# Substitutions in an antibody Fv modelled against lambda Stf

The target was side tail fibre repeat 2 of bacteriophage lambda Stf.

Target sequence: MAQATIGISADQVTASTSTAAFRLGTIGGYDSPTLGYQEFVYGQANGTITGAGYGVVELTGFDFIMATVTQTAPGTAGYGTRFGAAQAAMADNEYGWFQIYGKGSIRTLASAAKGTRLNSTATGGALDDDGTASSEAITGIVLLTATGGTAATNADAVFSYPSVAETL

Starting Fv, numbered sequentially along each chain: VH: QVQLVQSGAEVKKPGSSVKVSCKAFGGSITDYRISWVRQAPGQGLEWMGRIDPENGQTNYAQKFQGRVTLIADKSTNTAYMELSSLRSEDTAVYYCAGSPLSTPYDYFAIWGQGTMVTVSS VL: DIQMTQSPSSLSASVGDRVTITCRASQGIDELLAWYQQKPEKAPKSLIYAASTLQSGVPSRFSGSGSGTDFTLTISSLQPEDFATYYCQQYFIRTLTFGGGTKVEIK

Every structure and effect reported here came from computational prediction, and none was measured.

## CDR-H3 and the light-chain loops

The first mutant combined heavy Asp106→Thr with light Tyr91→Phe, and the predicted effect on binding was favorable. Heavy Asp106 had sat near target Asp92, so the neutral threonine, which only grazed target Thr48 and Asp92, may have relieved charge repulsion. Light Phe91 lacked the backbone hydrogen bond that the tyrosine had made to target Thr48. Neither substitution was tested alone, and both were carried forward in the parent, the best design so far.

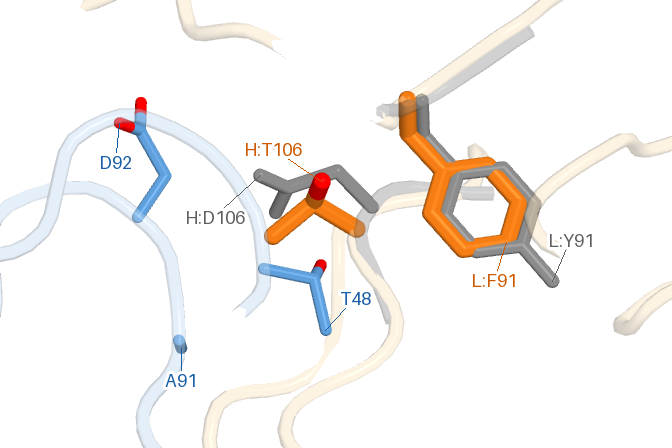
Heavy Asp106→Thr and light Tyr91→Phe, with old side chains gray, new ones orange, and target Thr48, Ala91 and Asp92 blue. These views use one predicted model apiece and draw its polar contacts as dashes; the text goes by what most predictions agree on, which may be fewer bonds.

The outcome of light Phe92→Trp was a predicted loss of binding. Both rings lay against target Met66, Thr68 and Gly124, so the contacts did not explain the difference. Phenylalanine was retained.

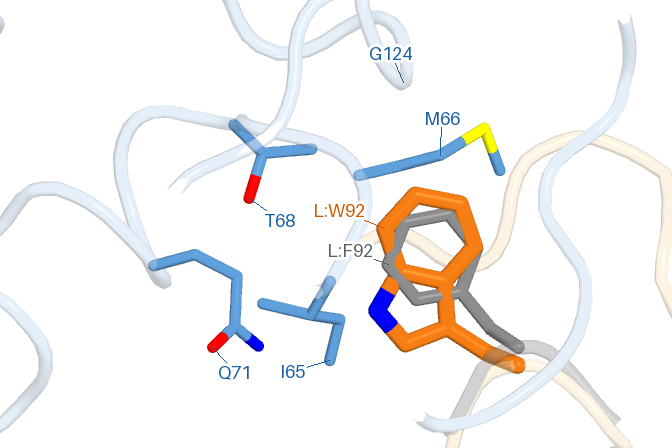
Light Phe92→Trp beside target Ile65, Met66, Thr68, Gln71 and Gly124.

When light Glu31→Arg was introduced, the modelled complex was much weaker. The glutamate had brushed target Thr50, whereas the arginine found no stable partner. Light Phe92 also shifted from target Gly124 to Ile65 and Gln71, while light Asp30 settled against Gly124. The charge reversal may therefore have acted by rearranging the neighbouring loops.

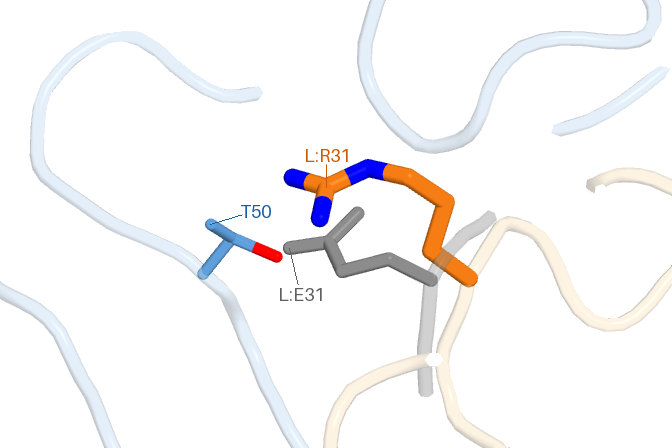
Light Glu31→Arg near target Thr50.

Judged against the parent, the mutant carrying light Phe91→Leu and light Arg94→Gly had a far looser predicted hold on the target. Light Arg94 had formed salt bridges with target Asp63 and Asp92 and hydrogen bonds with Ala45, Asn46 and Asn93, while light Phe91 had made only marginal contact. Losing the arginine's network was a plausible cause, but the mutant could not be placed reliably and the substitutions were not separated.

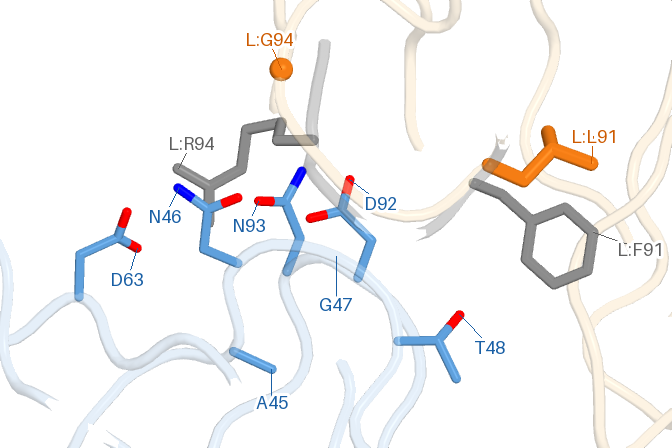
Light Arg94→Gly and Phe91→Leu, overlaid on the parent's pose, with target Asn46, Thr48, Asp63 and Asp92.

## CDR-H1, CDR-H2 and accompanying light-chain sites

With heavy Arg33→Thr and heavy Asn59→Trp, recognition of the target was expected to deteriorate sharply. Heavy Arg33 had skimmed target Ser18 and the acidic stretch from Ala91 to Glu94, and threonine kept no steady contact. The tryptophan preserved a hydrogen bond to target Asn93 and added packing there, but heavy Gln57 lost its packing against Asn93, as did heavy Pro104 against target Ala89 and Met90. Either substitution could have been responsible.

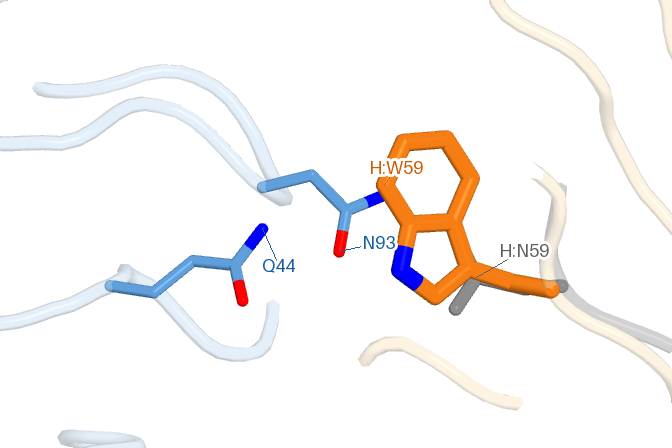
Heavy Asn59→Trp with target Gln44 and Asn93.

Pairing heavy Asn55→Ser with light Arg94→Thr was strongly unfavorable for predicted binding. The shorter serine gave up a hydrogen bond to the backbone of target Ser18. The threonine hydrogen-bonded to target Asn46 and Asp92 but, being short and uncharged, could replace neither of the arginine's salt bridges.

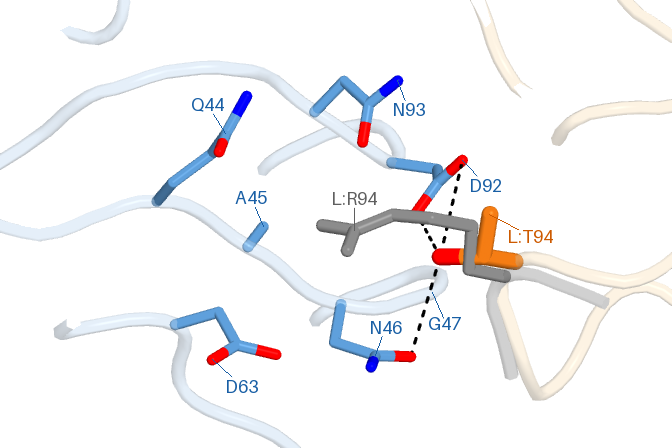
Light Arg94→Thr among target Ala45, Asn46, Asp63, Asp92 and Asn93.

The outcome of heavy Arg33→Asn with light Asp30→Glu was a large loss of computed binding. The pair removed a positive charge near the target's acidic stretch and lengthened a side chain that had hydrogen-bonded to the backbone of target Gly124. No dependable pose emerged, leaving the cause unresolved.

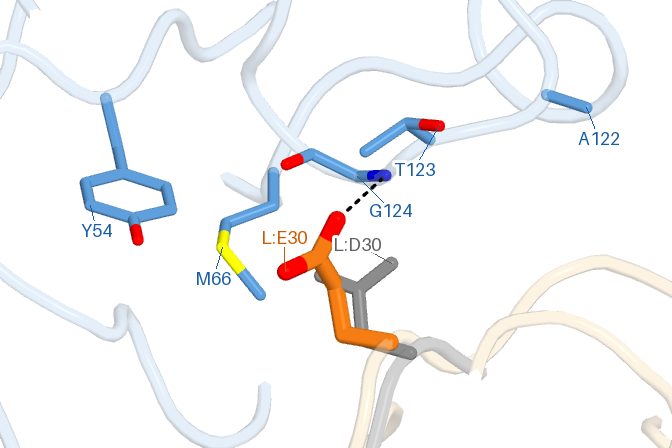
Light Asp30→Glu with target Ala122, Thr123 and Gly124.

When heavy Arg33→Met was introduced alone, the predicted complex was weaker. Of the arginine's glancing contacts, methionine kept only that with target Asp92, and heavy Gln57 no longer rested against target Asn93. Because methionine is long but neutral, the result suggested that positive charge near target Asp92 and Glu94 mattered even without close contact.

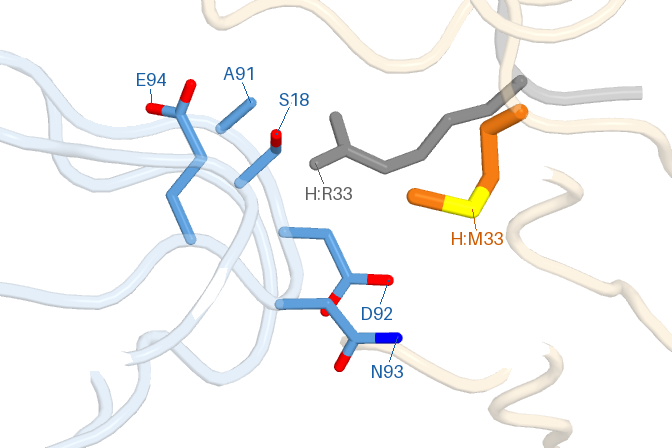
Heavy Arg33→Met with target Ser18, Ala91, Asp92, Asn93 and Glu94.

Relative to the parent, the mutant with heavy Gln57→Leu and light Phe91→Tyr had a looser modelled hold. Leucine lay against target Asn93 as glutamine had, and the reversion to tyrosine restored the backbone hydrogen bond to target Thr48. These contacts did not account for the decline, although a nonpolar side chain may have been a poor match for Asn93.

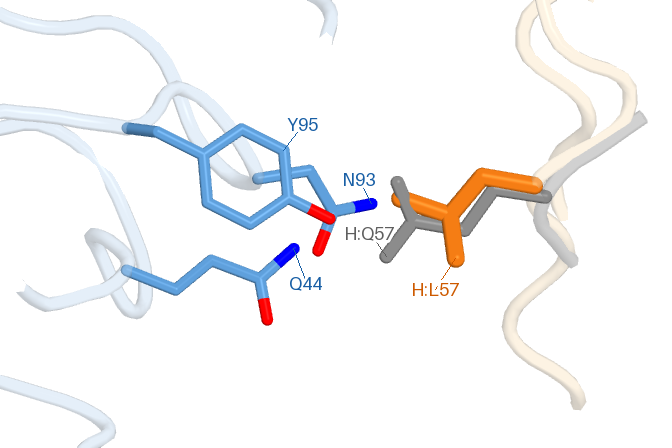
Heavy Gln57→Leu with target Gln44, Asn93 and Tyr95.

With heavy Gln57→Lys and, in CDR-H3, heavy Leu101→Arg, recognition was predicted to improve. Lysine maintained the packing against target Asn93, and the arginine just reached target Ser18, where leucine had made no lasting contact. Heavy Arg33 also gained a salt bridge to target Glu94. Added positive charge probably suited this acidic surface, though neither substitution could be credited alone. This mutant became the parent.

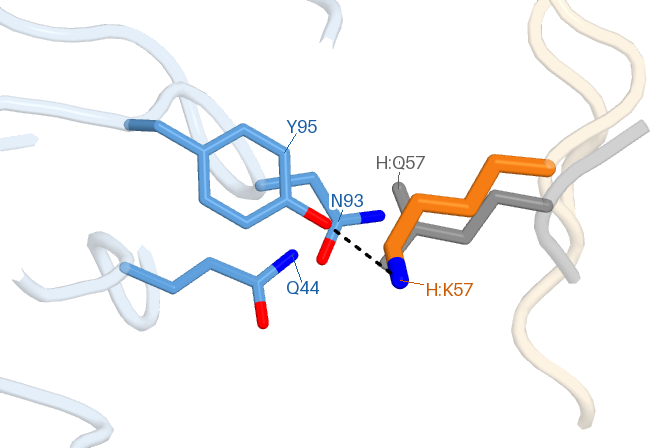
Heavy Gln57→Lys with target Gln44, Asn93 and Tyr95.

## Around target Thr48

Heavy Pro104→Ile had a favorable effect on predicted binding. Proline had packed against target Thr48, Met90 and Ala91, with a backbone hydrogen bond to Thr48. Isoleucine kept all of these and extended to target Thr50 and Ala89, although heavy Tyr105 lost its packing against Thr48. The branched aliphatic side chain appeared to cover this patch more fully, and it was carried forward.

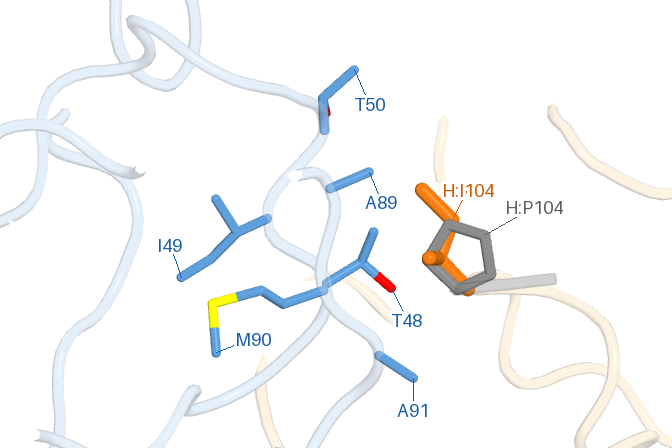
Heavy Pro104→Ile with target Thr48, Thr50, Ala89, Met90 and Ala91.

Light Leu32→Pro resulted in a large predicted loss of binding. Leucine had rested against target Thr48, whereas proline scarcely reached Thr48 or Met66. Target Gly124 also lost its hydrogen bond with light Asp30 and its packing with light Phe92, suggesting that proline's constrained backbone had distorted CDR-L1.

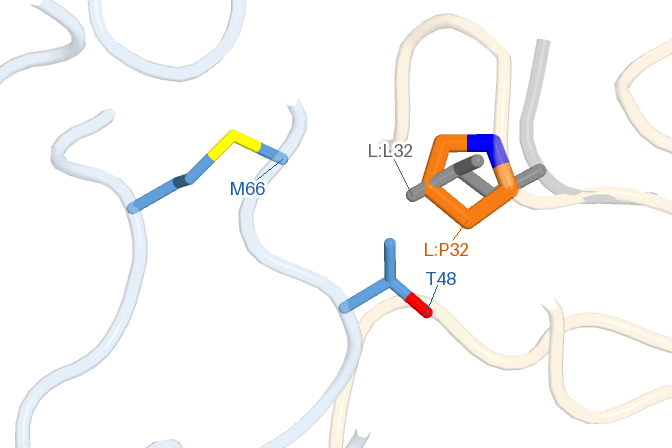
Light Leu32→Pro with target Thr48 and Met66.

When heavy Ile104→Trp was introduced, the modelled complex was far weaker. Tryptophan retained the backbone hydrogen bond and the contacts with target Ala89, Met90 and Ala91, but no longer packed against Thr48 or Thr50. Light Phe91 gained a backbone hydrogen bond to target Thr48, which evidently did not compensate. The broad, flat indole probably fitted the patch less well than isoleucine.

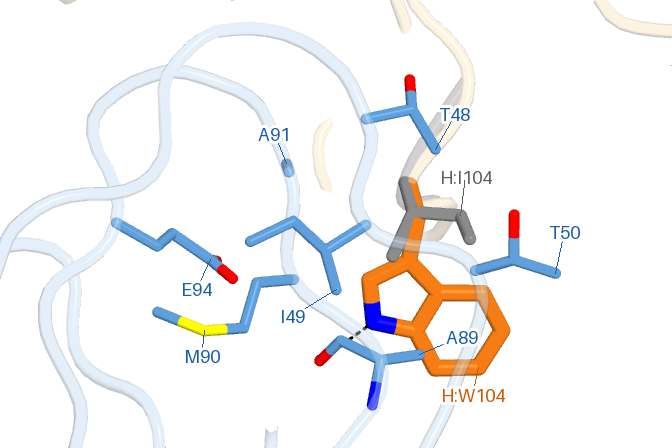
Heavy Ile104→Trp with target Thr48, Thr50, Ala89, Met90 and Ala91.

## CDR-L3 and target Asp92

Judged against the parent, the predicted hold of the light Leu96→Lys mutant was neither firmer nor looser. Leucine had made no steady contact, and lysine formed a salt bridge with target Asp92. Heavy Arg50, however, lost its own bridge to Asp92 and engaged target Asn93, while heavy Asn55 gained a hydrogen bond to target Thr19. One bridge seemed simply to have replaced another, and the parent was kept.

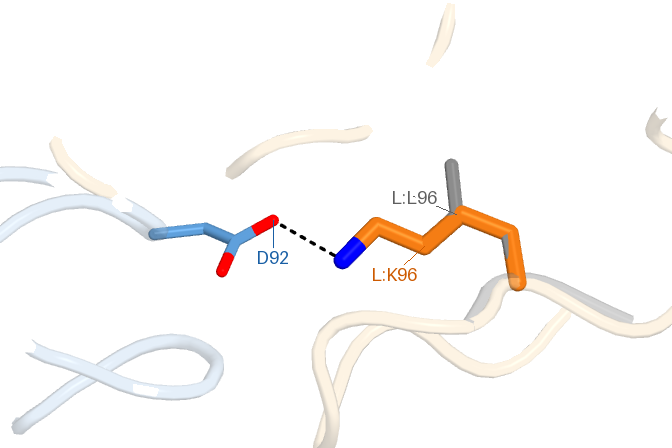
Light Leu96→Lys with target Asp92.

With light Arg94→Phe, recognition was expected to deteriorate greatly. The ring only grazed target Asn46, Gly47 and Asp92, and the arginine's salt bridges and hydrogen bonds disappeared. A new hydrogen bond from heavy Lys57 to target Gln44 did not offset this. The single substitution supported the inference that this site needed a long, positively charged hydrogen-bond donor.

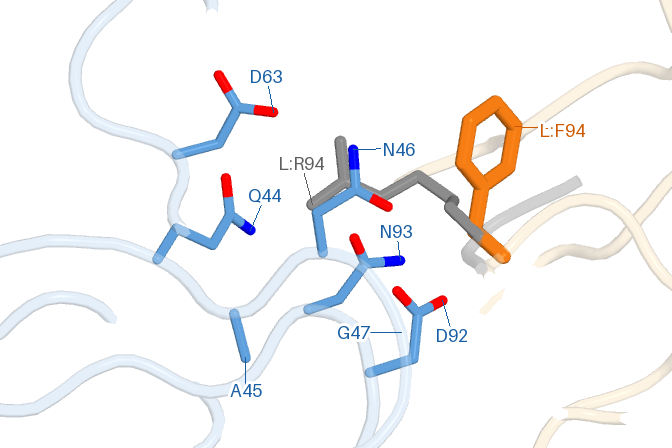
Light Arg94→Phe with target Asn46, Gly47, Asp63, Asp92 and Asn93.

## The interface as a whole

The best design carried heavy Gln57→Lys, Leu101→Arg, Pro104→Ile and Asp106→Thr, together with light Tyr91→Phe. Its predicted binding was far better than that of the starting Fv, and its interface was modelled with confidence.

Final sequence: VH: QVQLVQSGAEVKKPGSSVKVSCKAFGGSITDYRISWVRQAPGQGLEWMGRIDPENGKTNYAQKFQGRVTLIADKSTNTAYMELSSLRSEDTAVYYCAGSPRSTIYTYFAIWGQGTMVTVSS VL: DIQMTQSPSSLSASVGDRVTITCRASQGIDELLAWYQQKPEKAPKSLIYAASTLQSGVPSRFSGSGSGTDFTLTISSLQPEDFATYYCQQFFIRTLTFGGGTKVEIK

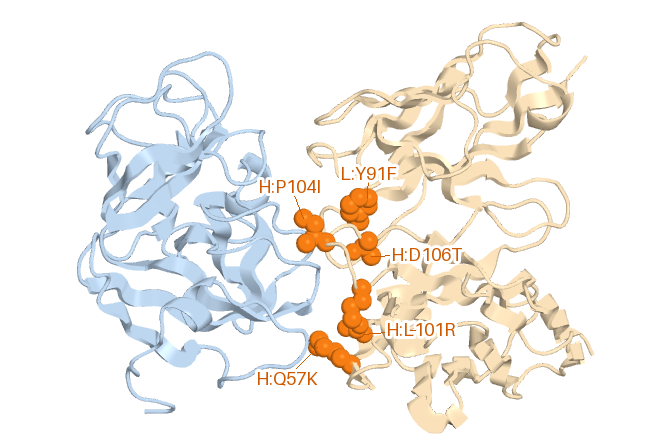
The final complex, with the target pale blue, the binder pale orange and side chains differing from the start as orange spheres.

The predictions favored positive charge facing target Asp63, Asp92 and Glu94, supplied by light Arg94, heavy Arg50 and heavy Arg33. Every mutant lacking light Arg94 or heavy Arg33 fared worse. Neutral heavy Thr106 and basic heavy Lys57 and Arg101 fitted this pattern, though each arrived in a paired change, whereas a further cation at light position 96 brought no net gain.

Beside this charged region, the models preferred branched aliphatic side chains, heavy Ile104 and light Leu32, against target Thr48, and phenylalanine at light position 92 against target Met66, Thr68 and Gly124. Heavy Asn55 and Asn59 and light Gln27 and Asp30 supplied surrounding hydrogen bonds. The predictions argued against tryptophan at heavy 104 or light 92, proline at light 32 and arginine at light 31.